# Nanobody substitutions against a Planctomycetaceae BON domain

The nanobody covered a helix, a neighbouring strand and the loop between them on a BON domain protein from Planctomycetaceae. All structures and binding outcomes described here were computed, not measured.

Target sequence: MELQKEARIVLAPNPEHQLIARIKRVLRSTGYDALSHIRVAVEQNVVRLEGQVPTYFLKQVAQTQVLSINEVRSVINNLVVEDGYVGHF

Starting nanobody: EVQLVESGGGVVQPGGSLRLSCAASGFTLGTHFMYWYRQAAGIERELIASINWGGRTDYADSVKGRFTISRDNSENTMYLQMNSLRAEDTGLYYCVKFILLSAGRDEYGKVWGQGTLVTVSS

Numbering is sequential along each chain and follows no antibody scheme. In the starting model, the nanobody's CDR3 ran along the target strand at Ser74 to Asn77, while CDR1, CDR3 and framework side chains met the helix at Thr64, Leu67 and Ser68. Each mutant was made from the parent sequence, meaning the best nanobody up to that point.

## 1. Positions 98 and 107

Tyrosine in place of Phe98, with isoleucine in place of Glu107, gave a large predicted loss. In CDR3, Phe98 had rested against target Thr64 and Leu67, and Glu107 had hydrogen-bonded to target Ser74. The mutant could not be placed reliably, and the two effects could not be separated.

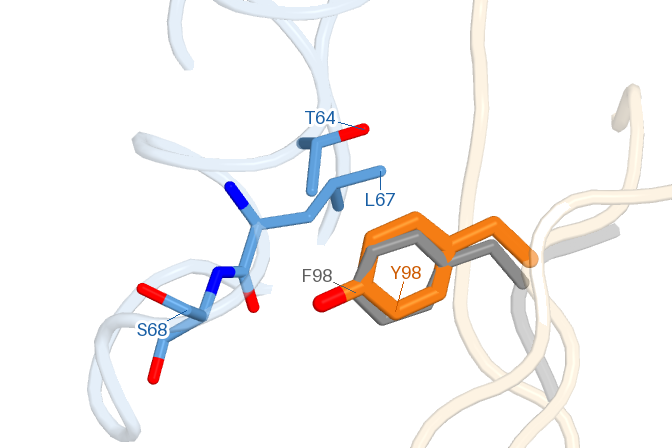
Tyrosine (orange) in place of Phe98 (gray), with target Thr64, Leu67 and Ser68 (blue). Here and below, any dashes link polar atoms that lie close in one sampled model; the text counts only contacts that most of the models share.

## 2. Positions 107 and 108

With valine in place of Glu107 and alanine in place of Tyr108, predicted affinity was lower. These CDR3 substitutions removed side chains that had met target Ser74, Ile76 and Gln63. Any new contacts were uncertain.

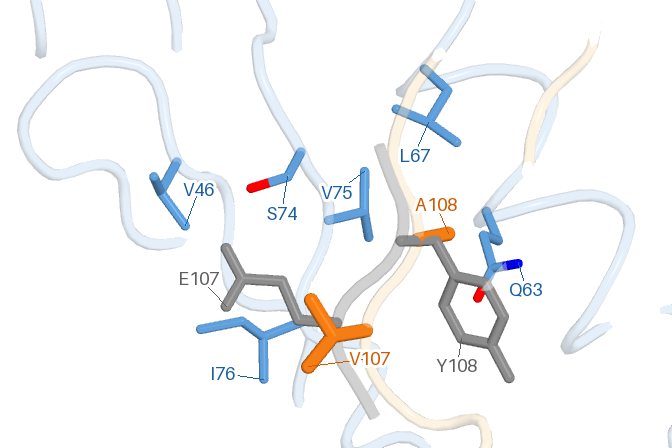
Valine and alanine in place of Glu107 and Tyr108, with target Gln63, Ser74 and Ile76.

## 3. Positions 108 and 109

Arginine in place of Tyr108 and proline in place of Gly109 made the modelled interaction much weaker. Tyr108 had formed a backbone hydrogen bond with target Val75. A rigid proline next door may have distorted that pairing, though no dependable pose emerged.

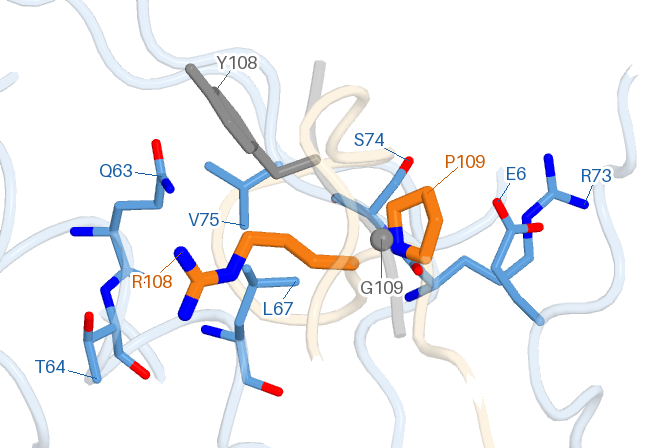
Arginine and proline in place of Tyr108 and Gly109, overlaid on the parent pose with target Gln63, Leu67 and Val75.

## 4. Positions 33 and 109

Tyrosine in place of Phe33 and phenylalanine in place of Gly109 were predicted to impair binding severely. Phe33, in CDR1, had lain against target Thr64, while Gly109 had grazed target Leu67, Arg73 and Ser74. A ring may not have fitted at 109, but the mutant's placement was unresolved.

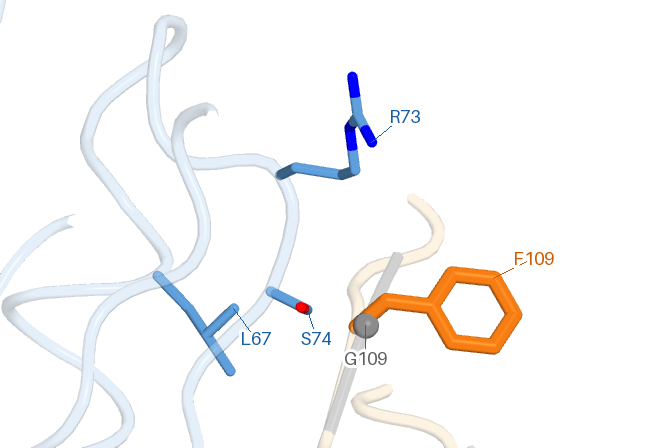
Phenylalanine in place of Gly109, with target Leu67, Arg73 and Ser74.

## 5. Position 108

Proline in place of Tyr108 brought a large predicted loss. Proline lacks both the amide hydrogen used in strand pairing and the aromatic ring that had met target Gln63. Either could explain why no convincing complex was found.

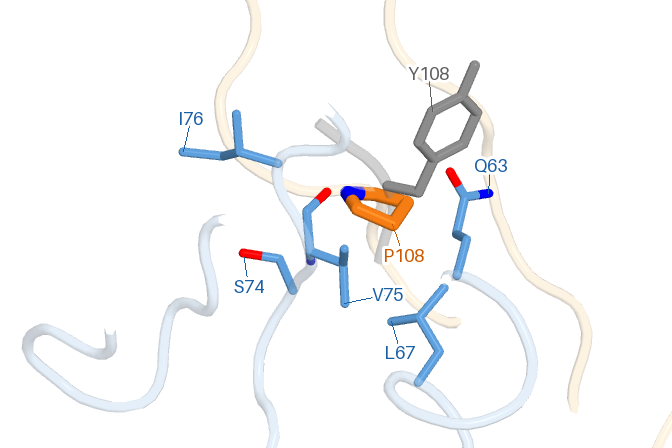
Proline in place of Tyr108, overlaid on the parent pose with target Gln63 and Val75.

## 6. Position 110

With phenylalanine in place of Lys110, predicted affinity was far lower. This CDR3 lysine had hydrogen-bonded to the backbone of target Leu67, Ile69 and Val72. Carbonyls exposed at a helix end suit a positive amine, and phenylalanine's ring cannot donate such bonds. Its own contacts remained unclear.

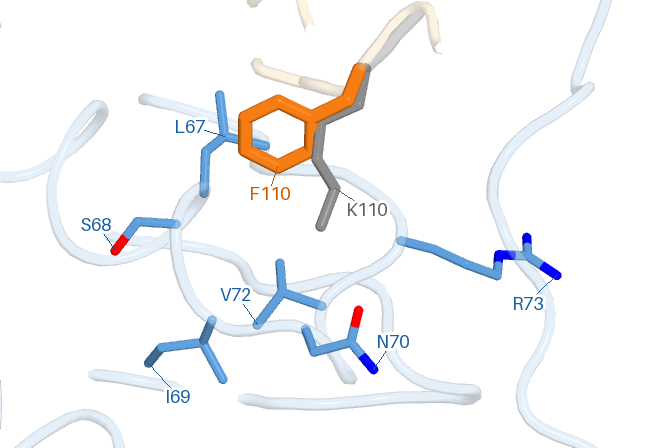
Phenylalanine in place of Lys110, overlaid on the parent pose with target Leu67, Ile69 and Val72.

## 7. Positions 104 and 108

Proline in place of Gly104 and alanine in place of Tyr108 greatly weakened the modelled interaction. Gly104 had made no lasting target contact. Stiffening CDR3 or losing the ring against target Gln63 might have been responsible, but there was no trustworthy pose to inspect.

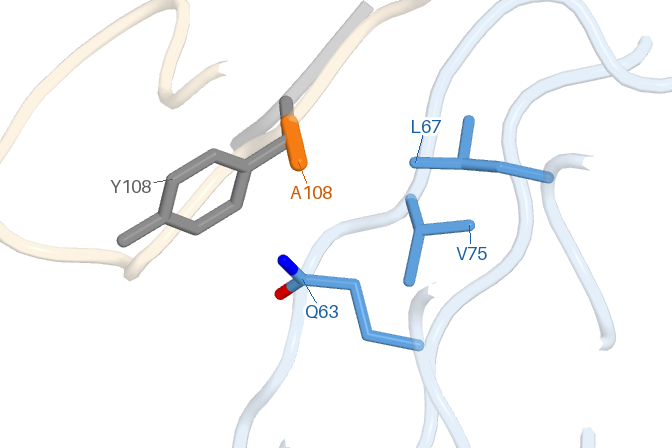
Alanine in place of Tyr108, with target Gln63, Leu67 and Val75.

## 8. Position 109

Asparagine in place of Gly109 was predicted to impair binding, and the docking became uncertain. Since glycine had only brushed the target, its value probably lay in its small size or backbone freedom.

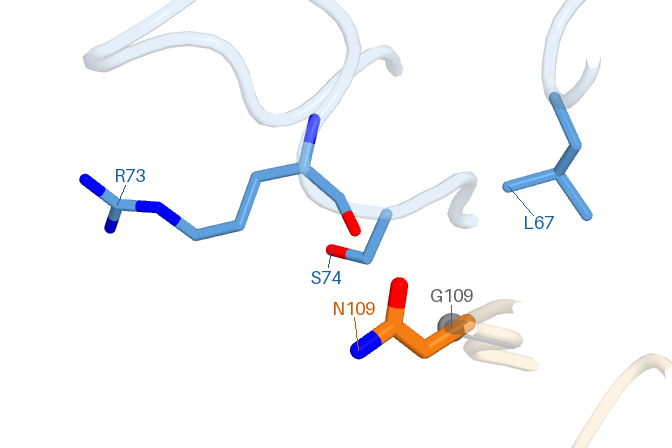
Asparagine in place of Gly109, with target Leu67, Arg73 and Ser74.

## 9. Position 105

Isoleucine in place of Arg105 lowered predicted affinity. This CDR3 arginine had sat near target Arg48, so removing its charge might have eased repulsion. Instead the pose became unreliable, which the contacts did not explain.

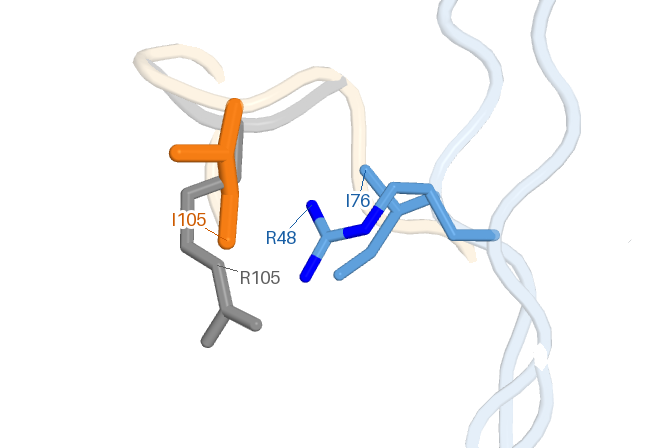
Isoleucine in place of Arg105, with target Arg48 and Ile76.

## 10. Position 107

Phenylalanine in place of Glu107 produced a large predicted loss, with no well-defined complex. Glutamate had lain against target Ser74 and Ile76 while hydrogen-bonding to the serine. A nonpolar ring presumably could not replace that polar contact.

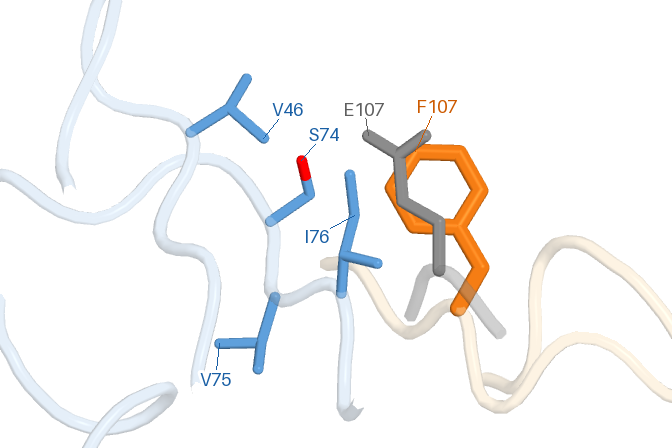
Phenylalanine in place of Glu107, with target Val46, Ser74 and Ile76.

## 11. Position 107

With valine in place of Glu107, the modelled interaction became much weaker and its geometry uncertain. Small and large hydrophobic residues had both fared poorly, suggesting that the bond to target Ser74 mattered. The milder loss in mutant 2, which also carried this valine, was unexplained.

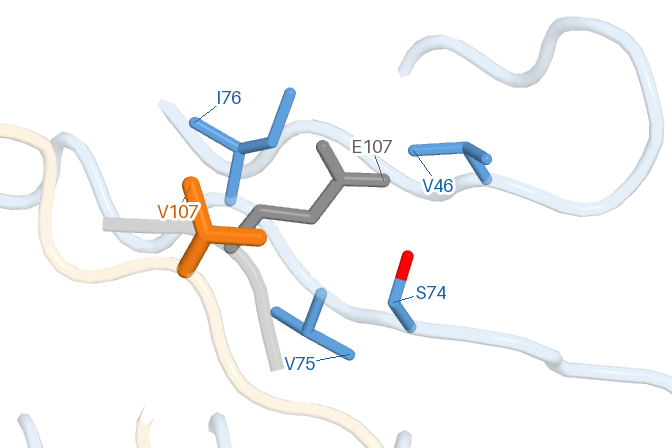
Valine in place of Glu107, with target Val46, Ser74 and Ile76.

## 12. Position 33

Proline in place of Phe33 gave a predicted gain. Phenylalanine had leaned on target Thr64, whereas proline made no persistent contact, so the contacts did not account for the result. An effect on CDR1 shape was possible. Pro33 entered the parent sequence.

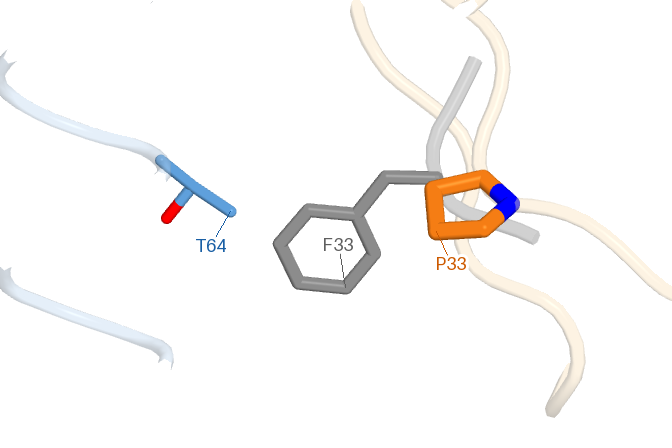
Proline in place of Phe33, with target Thr64.

## 13. Positions 107 and 108

Phenylalanine in place of Glu107 and histidine in place of Tyr108 left predicted affinity far lower. No reliable arrangement was found. Losing the bond to target Ser74 may have sufficed, as in mutant 10, so histidine's effect was unknown.

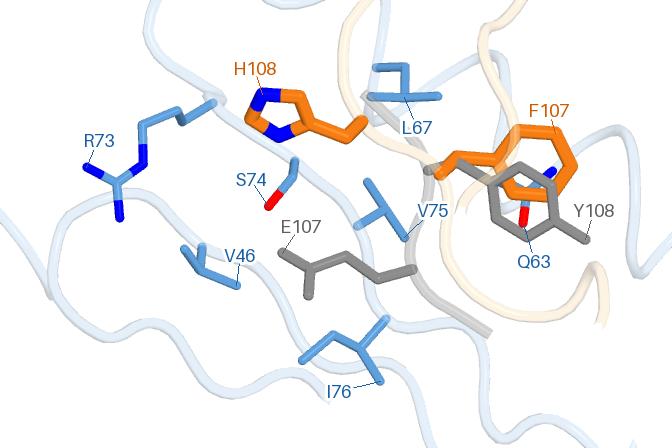
Phenylalanine and histidine in place of Glu107 and Tyr108, with target Gln63, Ser74 and Ile76.

## 14. Position 35

Arginine in place of Tyr35 made the modelled interaction stronger. The CDR1 tyrosine had scarcely reached target Thr64, whereas arginine, a long and flexible donor, hydrogen-bonded to target Ser68. Nanobody Pro33 also settled against Thr64, although nanobody Arg45 and Lys110 lost their packing against target Asn70 and Leu67, respectively. Arg35 was carried forward.

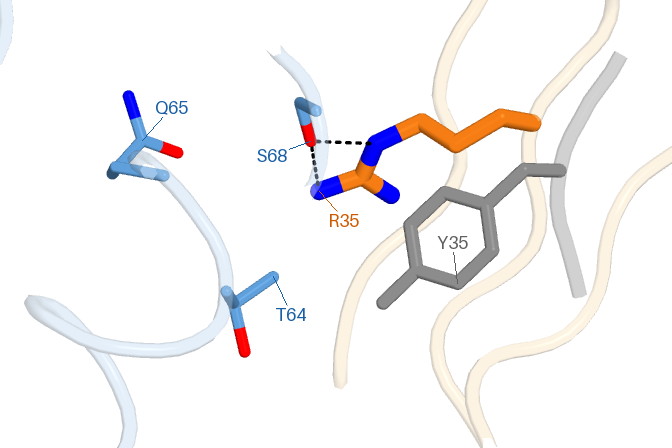
Arginine in place of Tyr35, with target Thr64, Gln65 and Ser68.

## 15. Position 108

Proline in place of Tyr108, now in the updated parent sequence, was predicted to impair binding severely. The pose was again undetermined. The CDR1 substitutions evidently could not offset the likely disruption of pairing with target Val75.

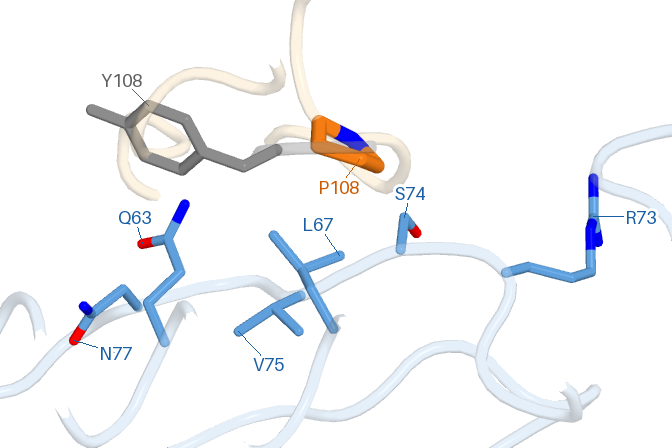
Proline in place of Tyr108, with target Gln63, Val75 and Asn77.

## 16. Positions 56 and 104

With serine in place of Arg56 and arginine in place of Gly104, predicted affinity was higher. Neither position, in CDR2 and CDR3 respectively, held a stable target contact before or after. The gain was unexplained and could not be assigned to either substitution. Both joined the parent sequence.

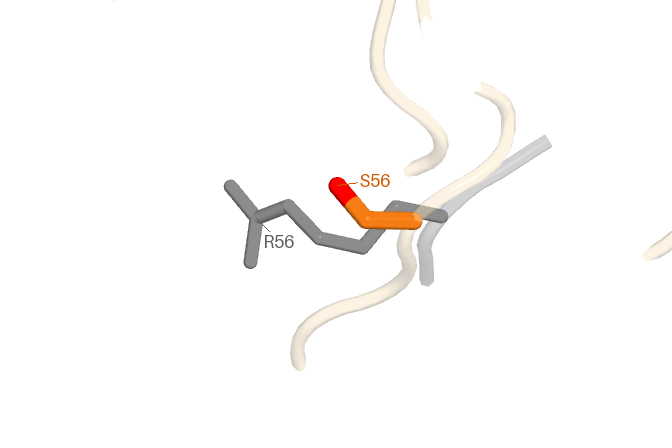
Serine in place of Arg56, with no target residue near enough to draw.

## 17. Positions 53 and 98

Tyrosine in place of Trp53 and tryptophan in place of Phe98 caused a large predicted loss. Trp53, in CDR2, had rested on target Gln60, a contact tyrosine did not keep. Trp98 still met target Thr64 and Leu67, but nanobody Pro33 and Arg35 lost their helix contacts, perhaps because the larger ring shifted the fit. A new salt bridge from framework Glu44 to target Arg22 and a hydrogen bond from framework Arg45 to target Asn70 did not compensate.

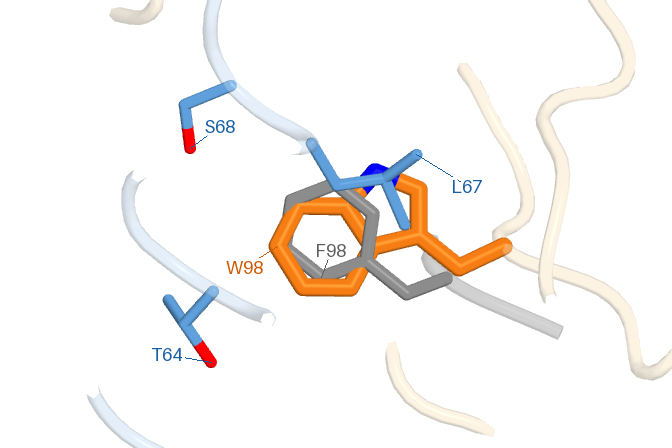
Tryptophan in place of Phe98, with target Thr64, Leu67 and Ser68.

## 18. Position 35

Tyrosine in place of Arg35, a reversion, made the modelled interaction much weaker. The hydrogen bond to target Ser68 disappeared, tyrosine only skimmed target Thr64, and nanobody Pro33 lost its packing there. This mirrored mutant 14 and suggested that arginine helped seat CDR1 on the helix.

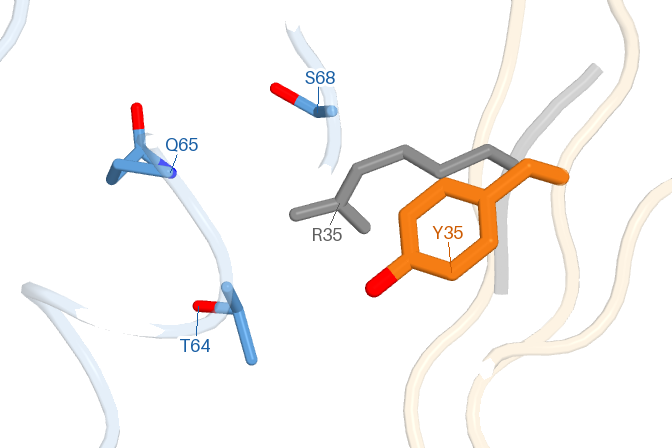
Tyrosine in place of Arg35, with target Thr64, Gln65 and Ser68.

## 19. Position 105

Tryptophan in place of Arg105 was predicted to impair binding. Both residues made only glancing contact with target Ile76, Asn77 and Asn78, and nanobody Phe98 gained packing against target Ser68. The contacts offered no clear reason for the loss.

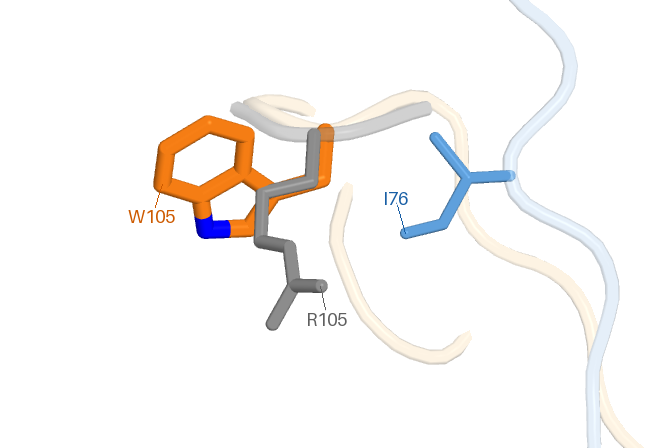
Tryptophan in place of Arg105, with target Ile76.

## What the predictions favored

Mutant 16 was the best overall, carrying Pro33, Arg35, Ser56 and Arg104. Its interface was confidently modelled, and its predicted affinity was far higher than the starting nanobody's.

Final nanobody: EVQLVESGGGVVQPGGSLRLSCAASGFTLGTHPMRWYRQAAGIERELIASINWGGSTDYADSVKGRFTISRDNSENTMYLQMNSLRAEDTGLYYCVKFILLSARRDEYGKVWGQGTLVTVSS

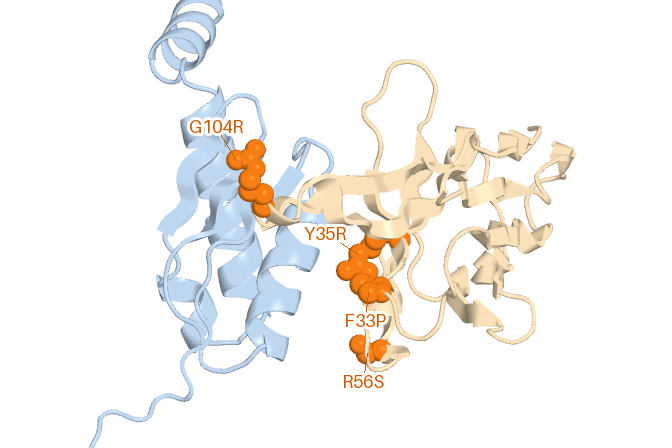
The final complex, with the target pale blue, the nanobody pale orange and side chains that differ from the start as orange spheres.

Along the target strand, the predictions favored a CDR3 whose backbone paired with Asn77 and Val75 through nanobody Asp106 and Tyr108. They preferred a hydrogen-bonding glutamate at 107 for target Ser74, a compact glycine at 109, and a lysine at 110 for the target backbone where the helix ends.

On the helix, they favored a long donor, Arg35, reaching target Ser68, whose backbone also bonded to the unvaried framework Tyr37. Nanobody Pro33 and Phe98 covered target Thr64, with Phe98 extending to Leu67, and nanobody Trp53 met target Gln60. Ser56 and Arg104 were tested only as a pair.

In the nanobody, the predictions disfavored hydrophobic replacements at 105, 107 and 110, proline at 108, larger residues at 109, and the combination of Tyr53 and Trp98.